# Substitutions in a minibinder against a Bacillales four-helix bundle protein

The binder covers a largely helical surface of its target, a four-helix bundle protein from Bacillales. Aromatic and aliphatic side chains offer places for nonpolar packing, and beside them runs a strip rich in lysine and arginine.

Target sequence: MWVPDFRKNALYQRSLDLAHEVYRTVEEDGENIEETEAIQLRKRVVRITKKITHAIVQQNIKMKFKSLNEAKLELELLLKQVYKLCDKKRIDEFNGFNIDYYADQVIKLTNHYFGKYRKEKPSCKD

Starting binder, 69 residues: SDEFFQLLKQAFGSLNKETQLIFLKDLRDIFAEDDGNEADADLDATIVAALDEMMPALADRSIEMNPDD

Co-folded model of the target and the binder:
């Protein structure tokens, strides 16, 4: 039922892959990252997962759209932070590339679902 | 909902134990945040309750959390 479909949802699975890479990077590079920035990276990626979970589970199309938009904003903030840390040599270049790779997959799928949900709510501007 | 948590456990099982505990704590804290949206409140509360049941066993310093057991 809903649970099997949820588990197989590609957007959900890619968000977990992204979260795994962020936590692995903080685990591996953590001595080079300020504690407040490590906390922020981790909490951002968990917020992305939360908003994606909301988007998948909710039936209200307007709320699905809102949750996806919030996830996209957090993805952009996450990457901006990762790029800054790579520039300062706080995150290894290879780990930064891996985060960017998985974040790009999540972004592409989020945009796909934006298109899908936009077709399902033709006049929800009110 | 159980399958959601099983996938989290499966995806993060390769990280060291401390990192897994930090992830579960962060997950719980973020889902516990008040978004002001009642439509998600039941889902979030269910997830927080499930994480709270898991966390005393994992985070309690008096309980052994040895992966080898």
């Amino acid at each position: 039922m809903w649970v099997p479909d949820f588990r197989k949802n590609a957007l959900y699975q890619r968000s977990l892959d992204l979260a795994h890479e962020v936590y692995r990077t903080v685990e591996e590079d953590g001595e080079n990252i300020e504690e407040t920035e490590a906390i922020q990276l981790r909490k951002r990626v968990v917020r992305i997962t939360k908003k994606i979970t909301h988007a998948i589970v909710q039936q209200n199309i307007k709320m699905k759209f809102k949750s996806l938009n919030e996830a996209k904003l957090e993805l952009e903030l996450l990457l901006k932070q990762v790029y800054k840390l790579c520039d300062k040599k706080r995150i290894d270049e290879f780990n930064g590339f891996n985060i960017d790779y998985y974040a790009d997959q999540v972004i592409k799928l989020t945009n796909h679902y934006f298109g899908k949900y936009r077709k399902e709510k033709p006049s929800c501007k009110d | 909902s159980d399958e959601f948590f099983q996938l989290l456990k499966q995806a993060f099982g390769s990280l060291n134990k401390e990192t897994q505990l930090i992830f579960l704590k962060d997950l719980r804290d973020i889902f516990a945040e008040d978004d002001g949206n009642e439509a998600d409140a039941d889902l979030d509360a269910t997830i927080v309750a499930a994480l709270d049941e898991m966390m005393p066993a994992l985070a309690d310093r008096s309980i052994e959390m040895n992966p080898d057991d």

All structures and effects described here come from a computer model's assessment of the interface, not from measurement.

Binder helix 1 lies against target R7, Y12, L16 and H20, and the following loop reaches target E27. Helix 2 covers target Y23 and V46 and meets the basic strip of R42, K43, R47 and K50. The next loop and helix 3 extend to target H54, V57 and Q58. Each variant is made from, and compared with, the best design so far, called the template. Substitutions always refer to the binder.

## D26S/N37G/L43V

Binder D26 forms a hydrogen bond with target Y23 and a salt bridge with target R42. Binder N37 grazes target M63, and binder L43 rests on target V57. With all three shortened, predicted affinity is far lower.

The model cannot place this variant reliably. Losing the aspartate's polar contacts is a plausible cause, but the other substitutions may contribute.

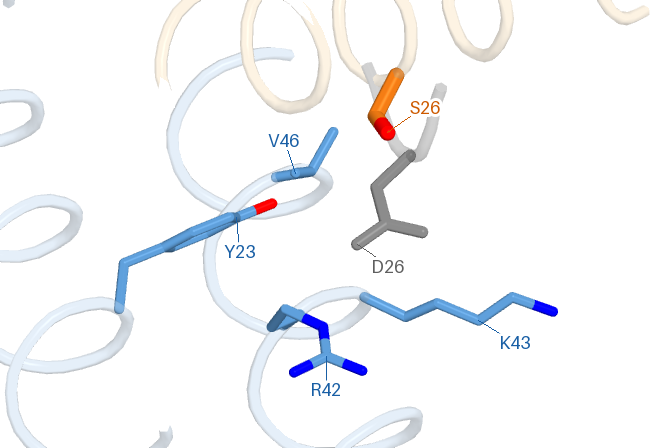
D26S beside target Y23, R42 and V46, with the old side chain in gray, the new one in orange and target residues in blue. Throughout, dashed lines are the polar contacts of just the one model drawn; the description keeps to bonds found in a majority of the models.

## L15E/E33R/L43I

Binder L15 lies against target H20 and R24, binder E33 pairs with target R47, and binder L43 touches target V57. The modelled interface deteriorates sharply.

The isoleucine still meets target V57, but the other new residues find no stable partner, and binder S14 and N16 lose their hydrogen bonds. Removing the leucine at 15 may loosen that loop, while arginine is probably a poor match for the basic strip.

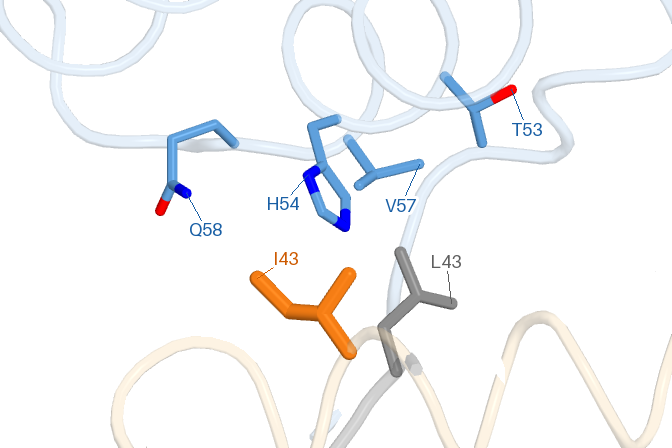
L43I with target T53, H54, V57 and Q58.

## D40E

In the loop before helix 3, binder D40 hydrogen-bonds to target H54 and Q58. Lengthening it by one carbon leaves predicted affinity about the same, and the template stays.

Glutamate still touches target H54 and bonds to target Q58, while binder N37 picks up a bond to the histidine. The polar contacts seem to rearrange without net benefit.

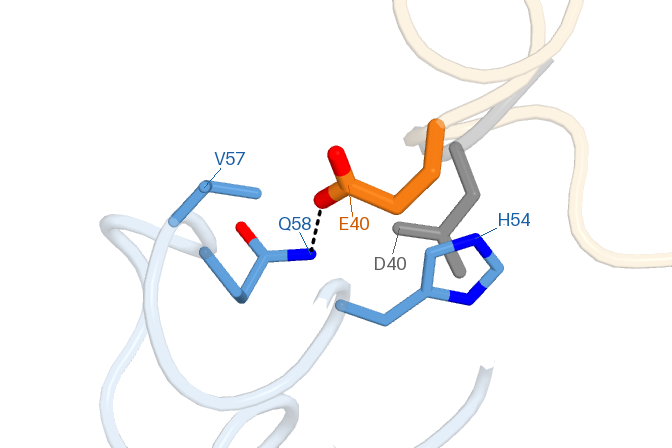
D40E near target H54, V57 and Q58.

## L27G

Binder L27, in helix 2, leans on target V46. Removing its side chain is predicted to be harmless, though it brings no gain and is not kept.

Glycine hardly reaches the valine, and binder D29 gains a salt bridge to target K43. The leucine may be dispensable because binder F23 and I30 also cover target V46.

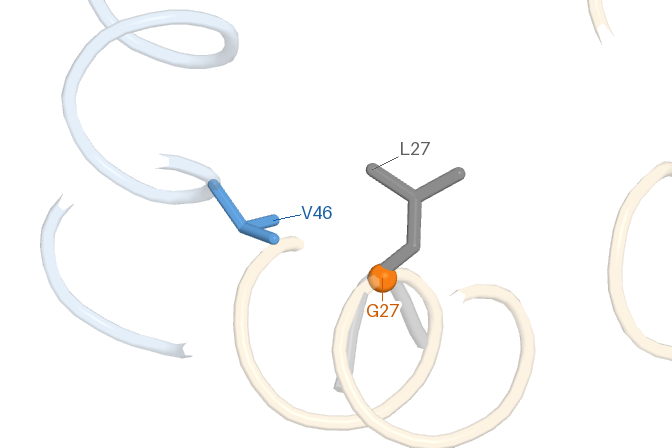
L27G opposite target V46.

## L7Q

Binder L7, in helix 1, sits against target R7, Y12 and L16. The variant is predicted to bind more tightly and becomes the template.

Glutamine stays in contact with target R7 and L16 and adds a hydrogen bond to the arginine's backbone. Elsewhere, binder F31 gains contact with target T53. The likely advantage is that glutamine can pack with its carbon stem while its amide satisfies a backbone group, which leucine cannot do.

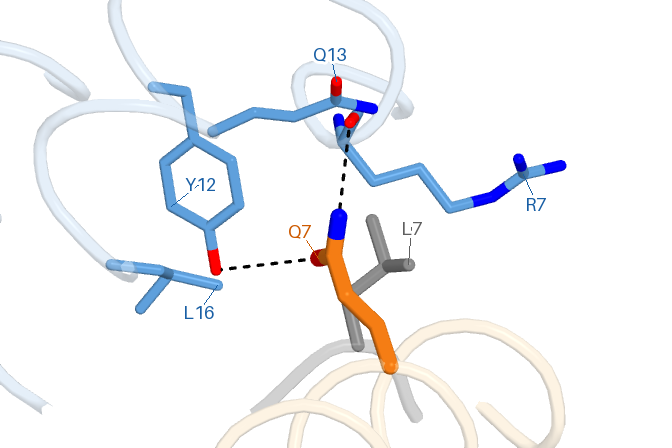
L7Q among target R7, Y12, Q13 and L16.

## F12R/L15F/L43F

Binder F12 covers target A19, H20 and Y23, binder L15 meets target H20, Y23 and R24, and binder L43 touches target P4 and V57. Predicted affinity decreases greatly.

The binder shifts, and its Q7 loses its contacts. The new arginine pairs with target E28 but also approaches the like-charged target R24. Binder F15 keeps only target H20, while binder F43 reaches the target's N-terminus. Charge repulsion and added bulk may together displace the binder.

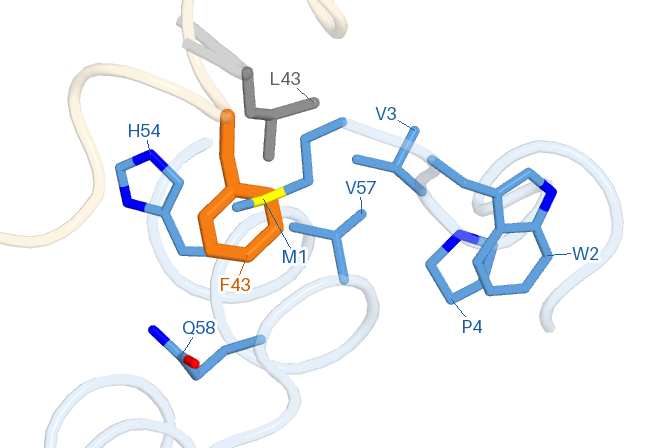
L43F with target M1, V3, V57 and Q58.

## F12L

Here the binder's ring over target A19, H20 and Y23 gives way to a smaller nonpolar side chain. Predicted affinity is essentially unchanged, so the template keeps phenylalanine.

Leucine makes no persistent target contact, and binder A11 replaces binder Q7 against target L16. The contacts do not fully explain this tolerance, but a well-packed residue evidently need not be essential.

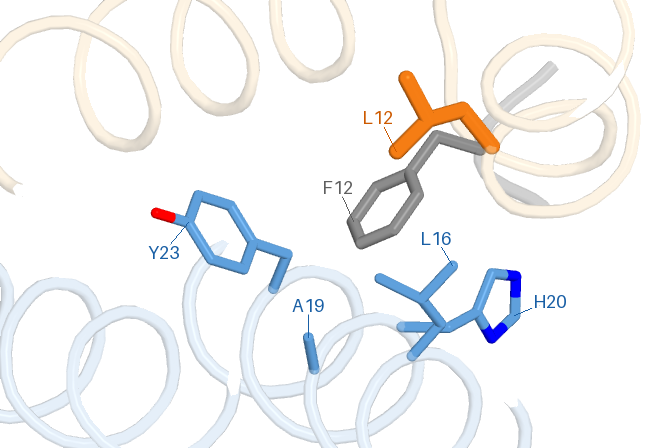
F12L beside target L16, A19, H20 and Y23.

## S14D/I30T/D40V

Binder S14 hydrogen-bonds to target H20, and binder D40 to target H54 and Q58. Binder I30 lies across target K43, V46, R47 and K50. The modelled interface improves, and all three substitutions enter the template.

Aspartate keeps the bond to target H20 and adds packing. Threonine retains the isoleucine's contacts except target K43, including a backbone bond to target K50. Valine rests on target H54 and Q58, while binder N37 bonds to that glutamine. A closer fit at the histidines could explain the gain, as could a lower cost of shedding water at position 40, but no single substitution can be credited.

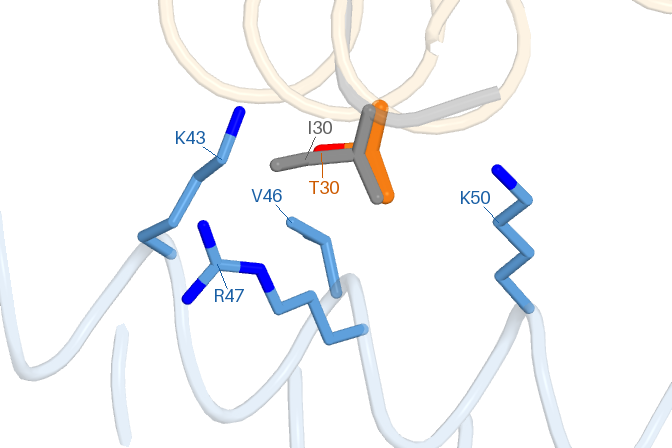
I30T with target K43, V46, R47 and K50.

## E33D

Binder E33 now forms a salt bridge with target K43 and a backbone hydrogen bond to target K50. Shortening it has no appreciable effect on predicted affinity, and the template stands.

Aspartate keeps only the backbone bond. The salt bridge therefore seems to contribute little, as is common for charge pairs exposed to water.

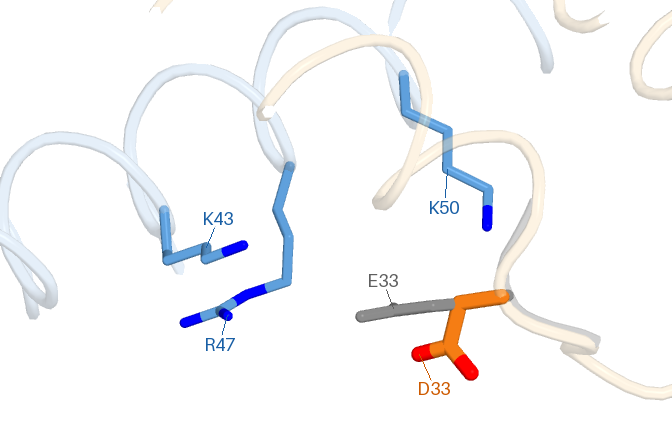
E33D near target K43, R47 and K50.

## N16Y/D26Y/D44W

Three polar binder residues become aromatic: N16, bonded to target E27; D26, bonded to target Y23 and R42; and D44, bonded to target H54. The combination is predicted to be very harmful.

No dependable bound arrangement emerges. Large rings probably cannot reproduce these compact polar contacts, although their separate effects are unknown.

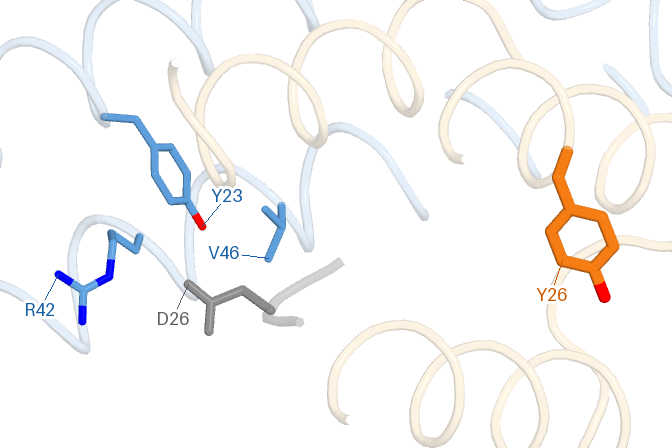
D26Y with target Y23, R42 and V46, the variant superimposed on the template's pose.

## D26L/F31D/V40Y

Binder D26 links target Y23 and R42, binder F31 lies on target K50 and T53, and binder V40 meets target H54 and Q58. This variant is predicted to bind far more weakly.

Its placement is too uncertain to assign contacts. Leucine cannot make the aspartate's polar bonds, and an acid at 31 removes a broad packing surface, so either could contribute, as could the bulky tyrosine.

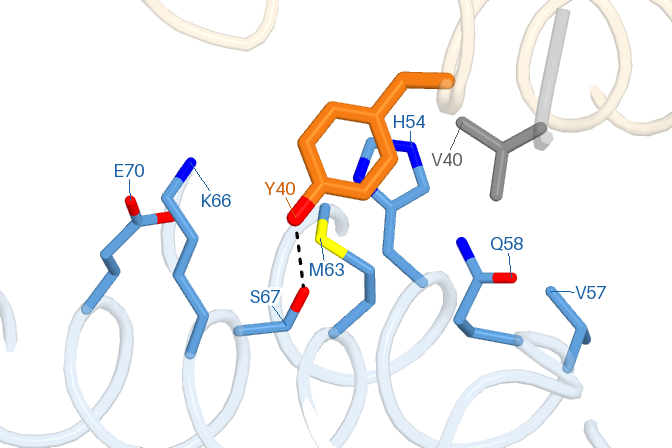
V40Y among target H54, V57, Q58, M63 and S67.

## F4Q/N16H/F23I

In the template, binder F4 touches target R7, binder N16 bonds to target E27, and binder F23 sits against target Y23 and V46. Replacing them lowers predicted affinity steeply.

The binder moves. Histidine bonds to target H20 instead, isoleucine settles on target A19, H20 and Y23, and the glutamines at binder positions 4 and 7 lose hold of the target. The original residues may jointly set the alignment of the helices.

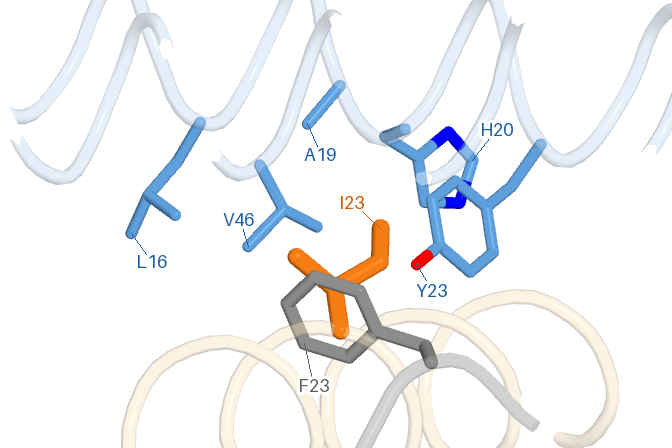
F23I with target A19, H20, Y23 and V46.

## F12L/D14P/I47K

Binder F12 covers target A19, H20 and Y23, binder D14 bonds to target H20, and binder I47, in helix 3, contacts target F6. Predicted affinity is lower for this variant.

Leucine again has no lasting contact, proline touches target H20 without a hydrogen bond, and lysine only brushes target T53. Helix 1 trades contacts with target R7 for target Y12. Since F12L alone is tolerated in an earlier template, the proline or lysine is the likelier cause.

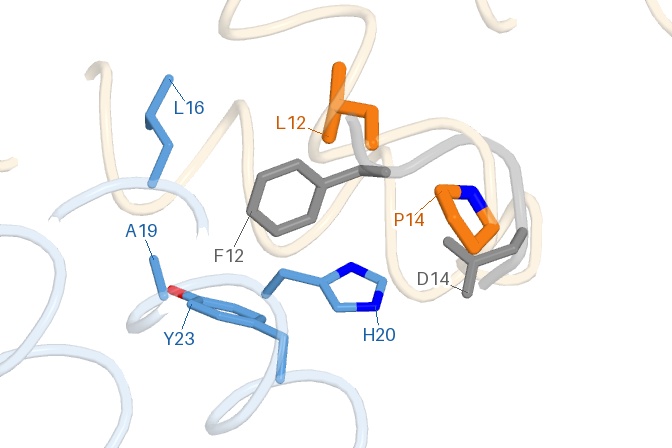
F12L and D14P beside target L16, A19, H20 and Y23.

## V40T

Binder V40 rests against target H54 and Q58. With threonine in its place, the modelled interface neither improves nor deteriorates, and valine stays.

Threonine touches the same residues. Both side chains are small and branched, and the site appears indifferent to exchanging a methyl for a hydroxyl.

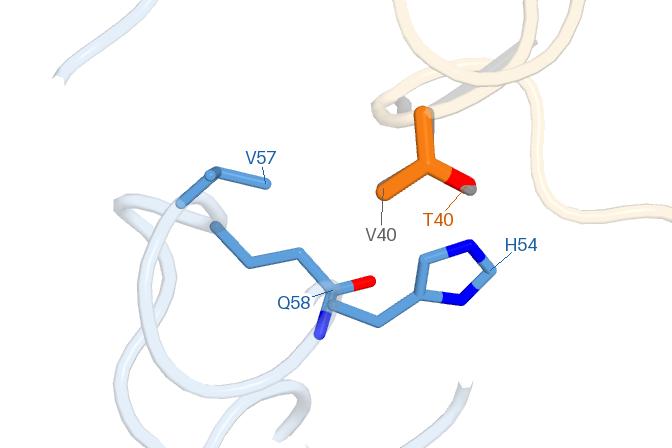
V40T near target H54, V57 and Q58.

## N16S

Binder N16 hydrogen-bonds to target E27 through both backbone and side chain. Serine is predicted to be harmless but no better, and is not carried forward.

Both kinds of bond survive, which suggests that a small hydrogen-bond donor is sufficient here.

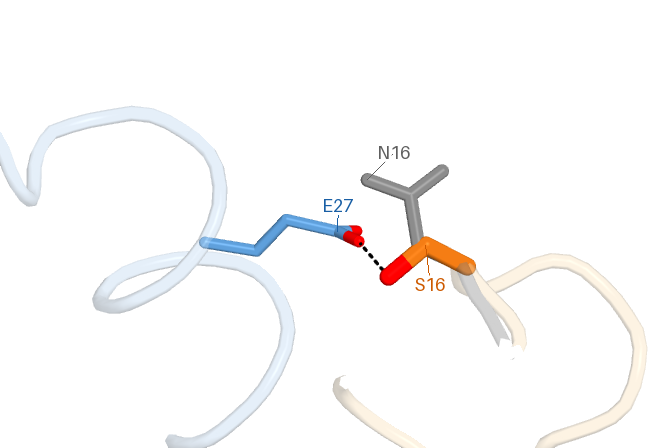
N16S opposite target E27.

## D14N/V40Y/L43F

Binder D14 bonds to and lies against target H20, binder V40 touches target H54 and Q58, and binder L43 meets target V57. Predicted affinity decreases.

Asparagine keeps the bond to target H20, tyrosine bonds to target Q58 and S67, and phenylalanine spreads over target F6, T53, H54 and V57. However, binder E33 and N37 lose hydrogen bonds. The rings may gain their contacts at the expense of the neighboring loop.

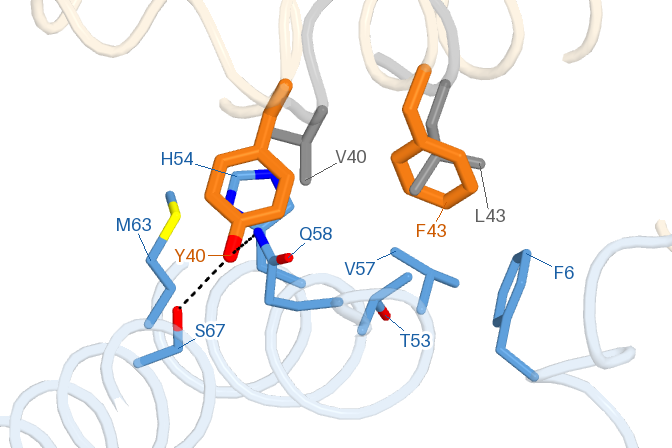
L43F and V40Y with target F6, T53, H54, V57, Q58 and S67.

## E3Q/F12A/F31E

Binder E3 only skims target R7, whereas binder F12 covers target A19, H20 and Y23 and binder F31 rests on target K50 and T53. Much weaker binding is predicted.

The model finds no convincing position for the binder. Removing both rings probably costs too much nonpolar surface, even with an acid introduced near target K50.

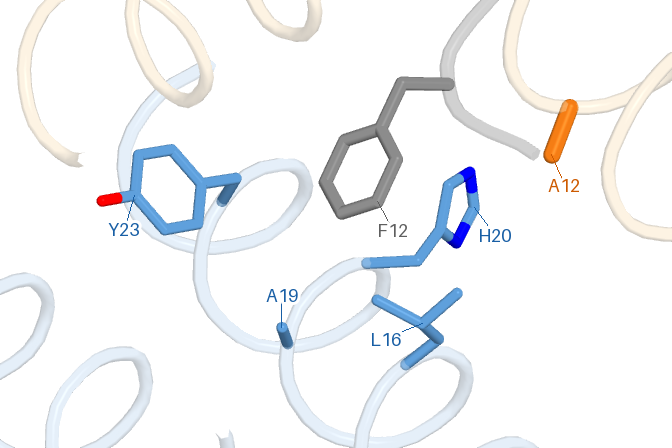
F12A with target L16, A19, H20 and Y23, the variant superimposed on the template's pose.

## L7Q/S14D/I30T/D40V

The best design of the series carries these four substitutions. Its interface is modelled with confidence, and its predicted affinity is far higher than that of the starting binder.

Final sequence: SDEFFQQLKQAFGDLNKETQLIFLKDLRDTFAEDDGNEAVADLDATIVAALDEMMPALADRSIEMNPDD

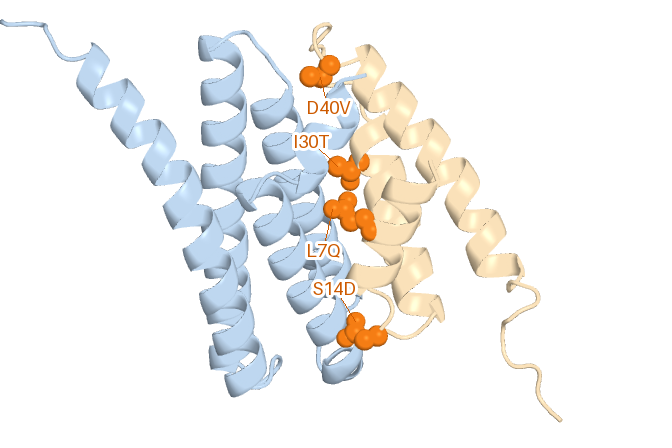
The whole final complex, with the target in pale blue, the binder in pale orange and the L7Q/S14D/I30T/D40V side chains as orange spheres.

## What this target wants from a binder

The predictions favor nonpolar packing framed by compact polar contacts. Binder L15 and F23 flank target Y23, binder F31 covers target K50 and T53, and binder L43 meets target V57. Binder D26 ties target Y23 to R42. Every variant altering one of these positions is predicted to bind more weakly, although none alters it alone.

The clearest single preference is glutamine at binder position 7, within reach of the backbone of target R7. Aspartate at 14, threonine at 30 and valine at 40 are favored as a set. Binder position 16 suits a small hydrogen-bond donor facing target E27. Taken singly, leucine at 12, glycine at 27, aspartate at 33 and glutamate or threonine at 40 are tolerated.

The predictions disfavor combinations that remove the acid at 26, put charges at the nonpolar positions 12, 15, 31 or 47, or introduce several large rings at once, even where those rings add contacts.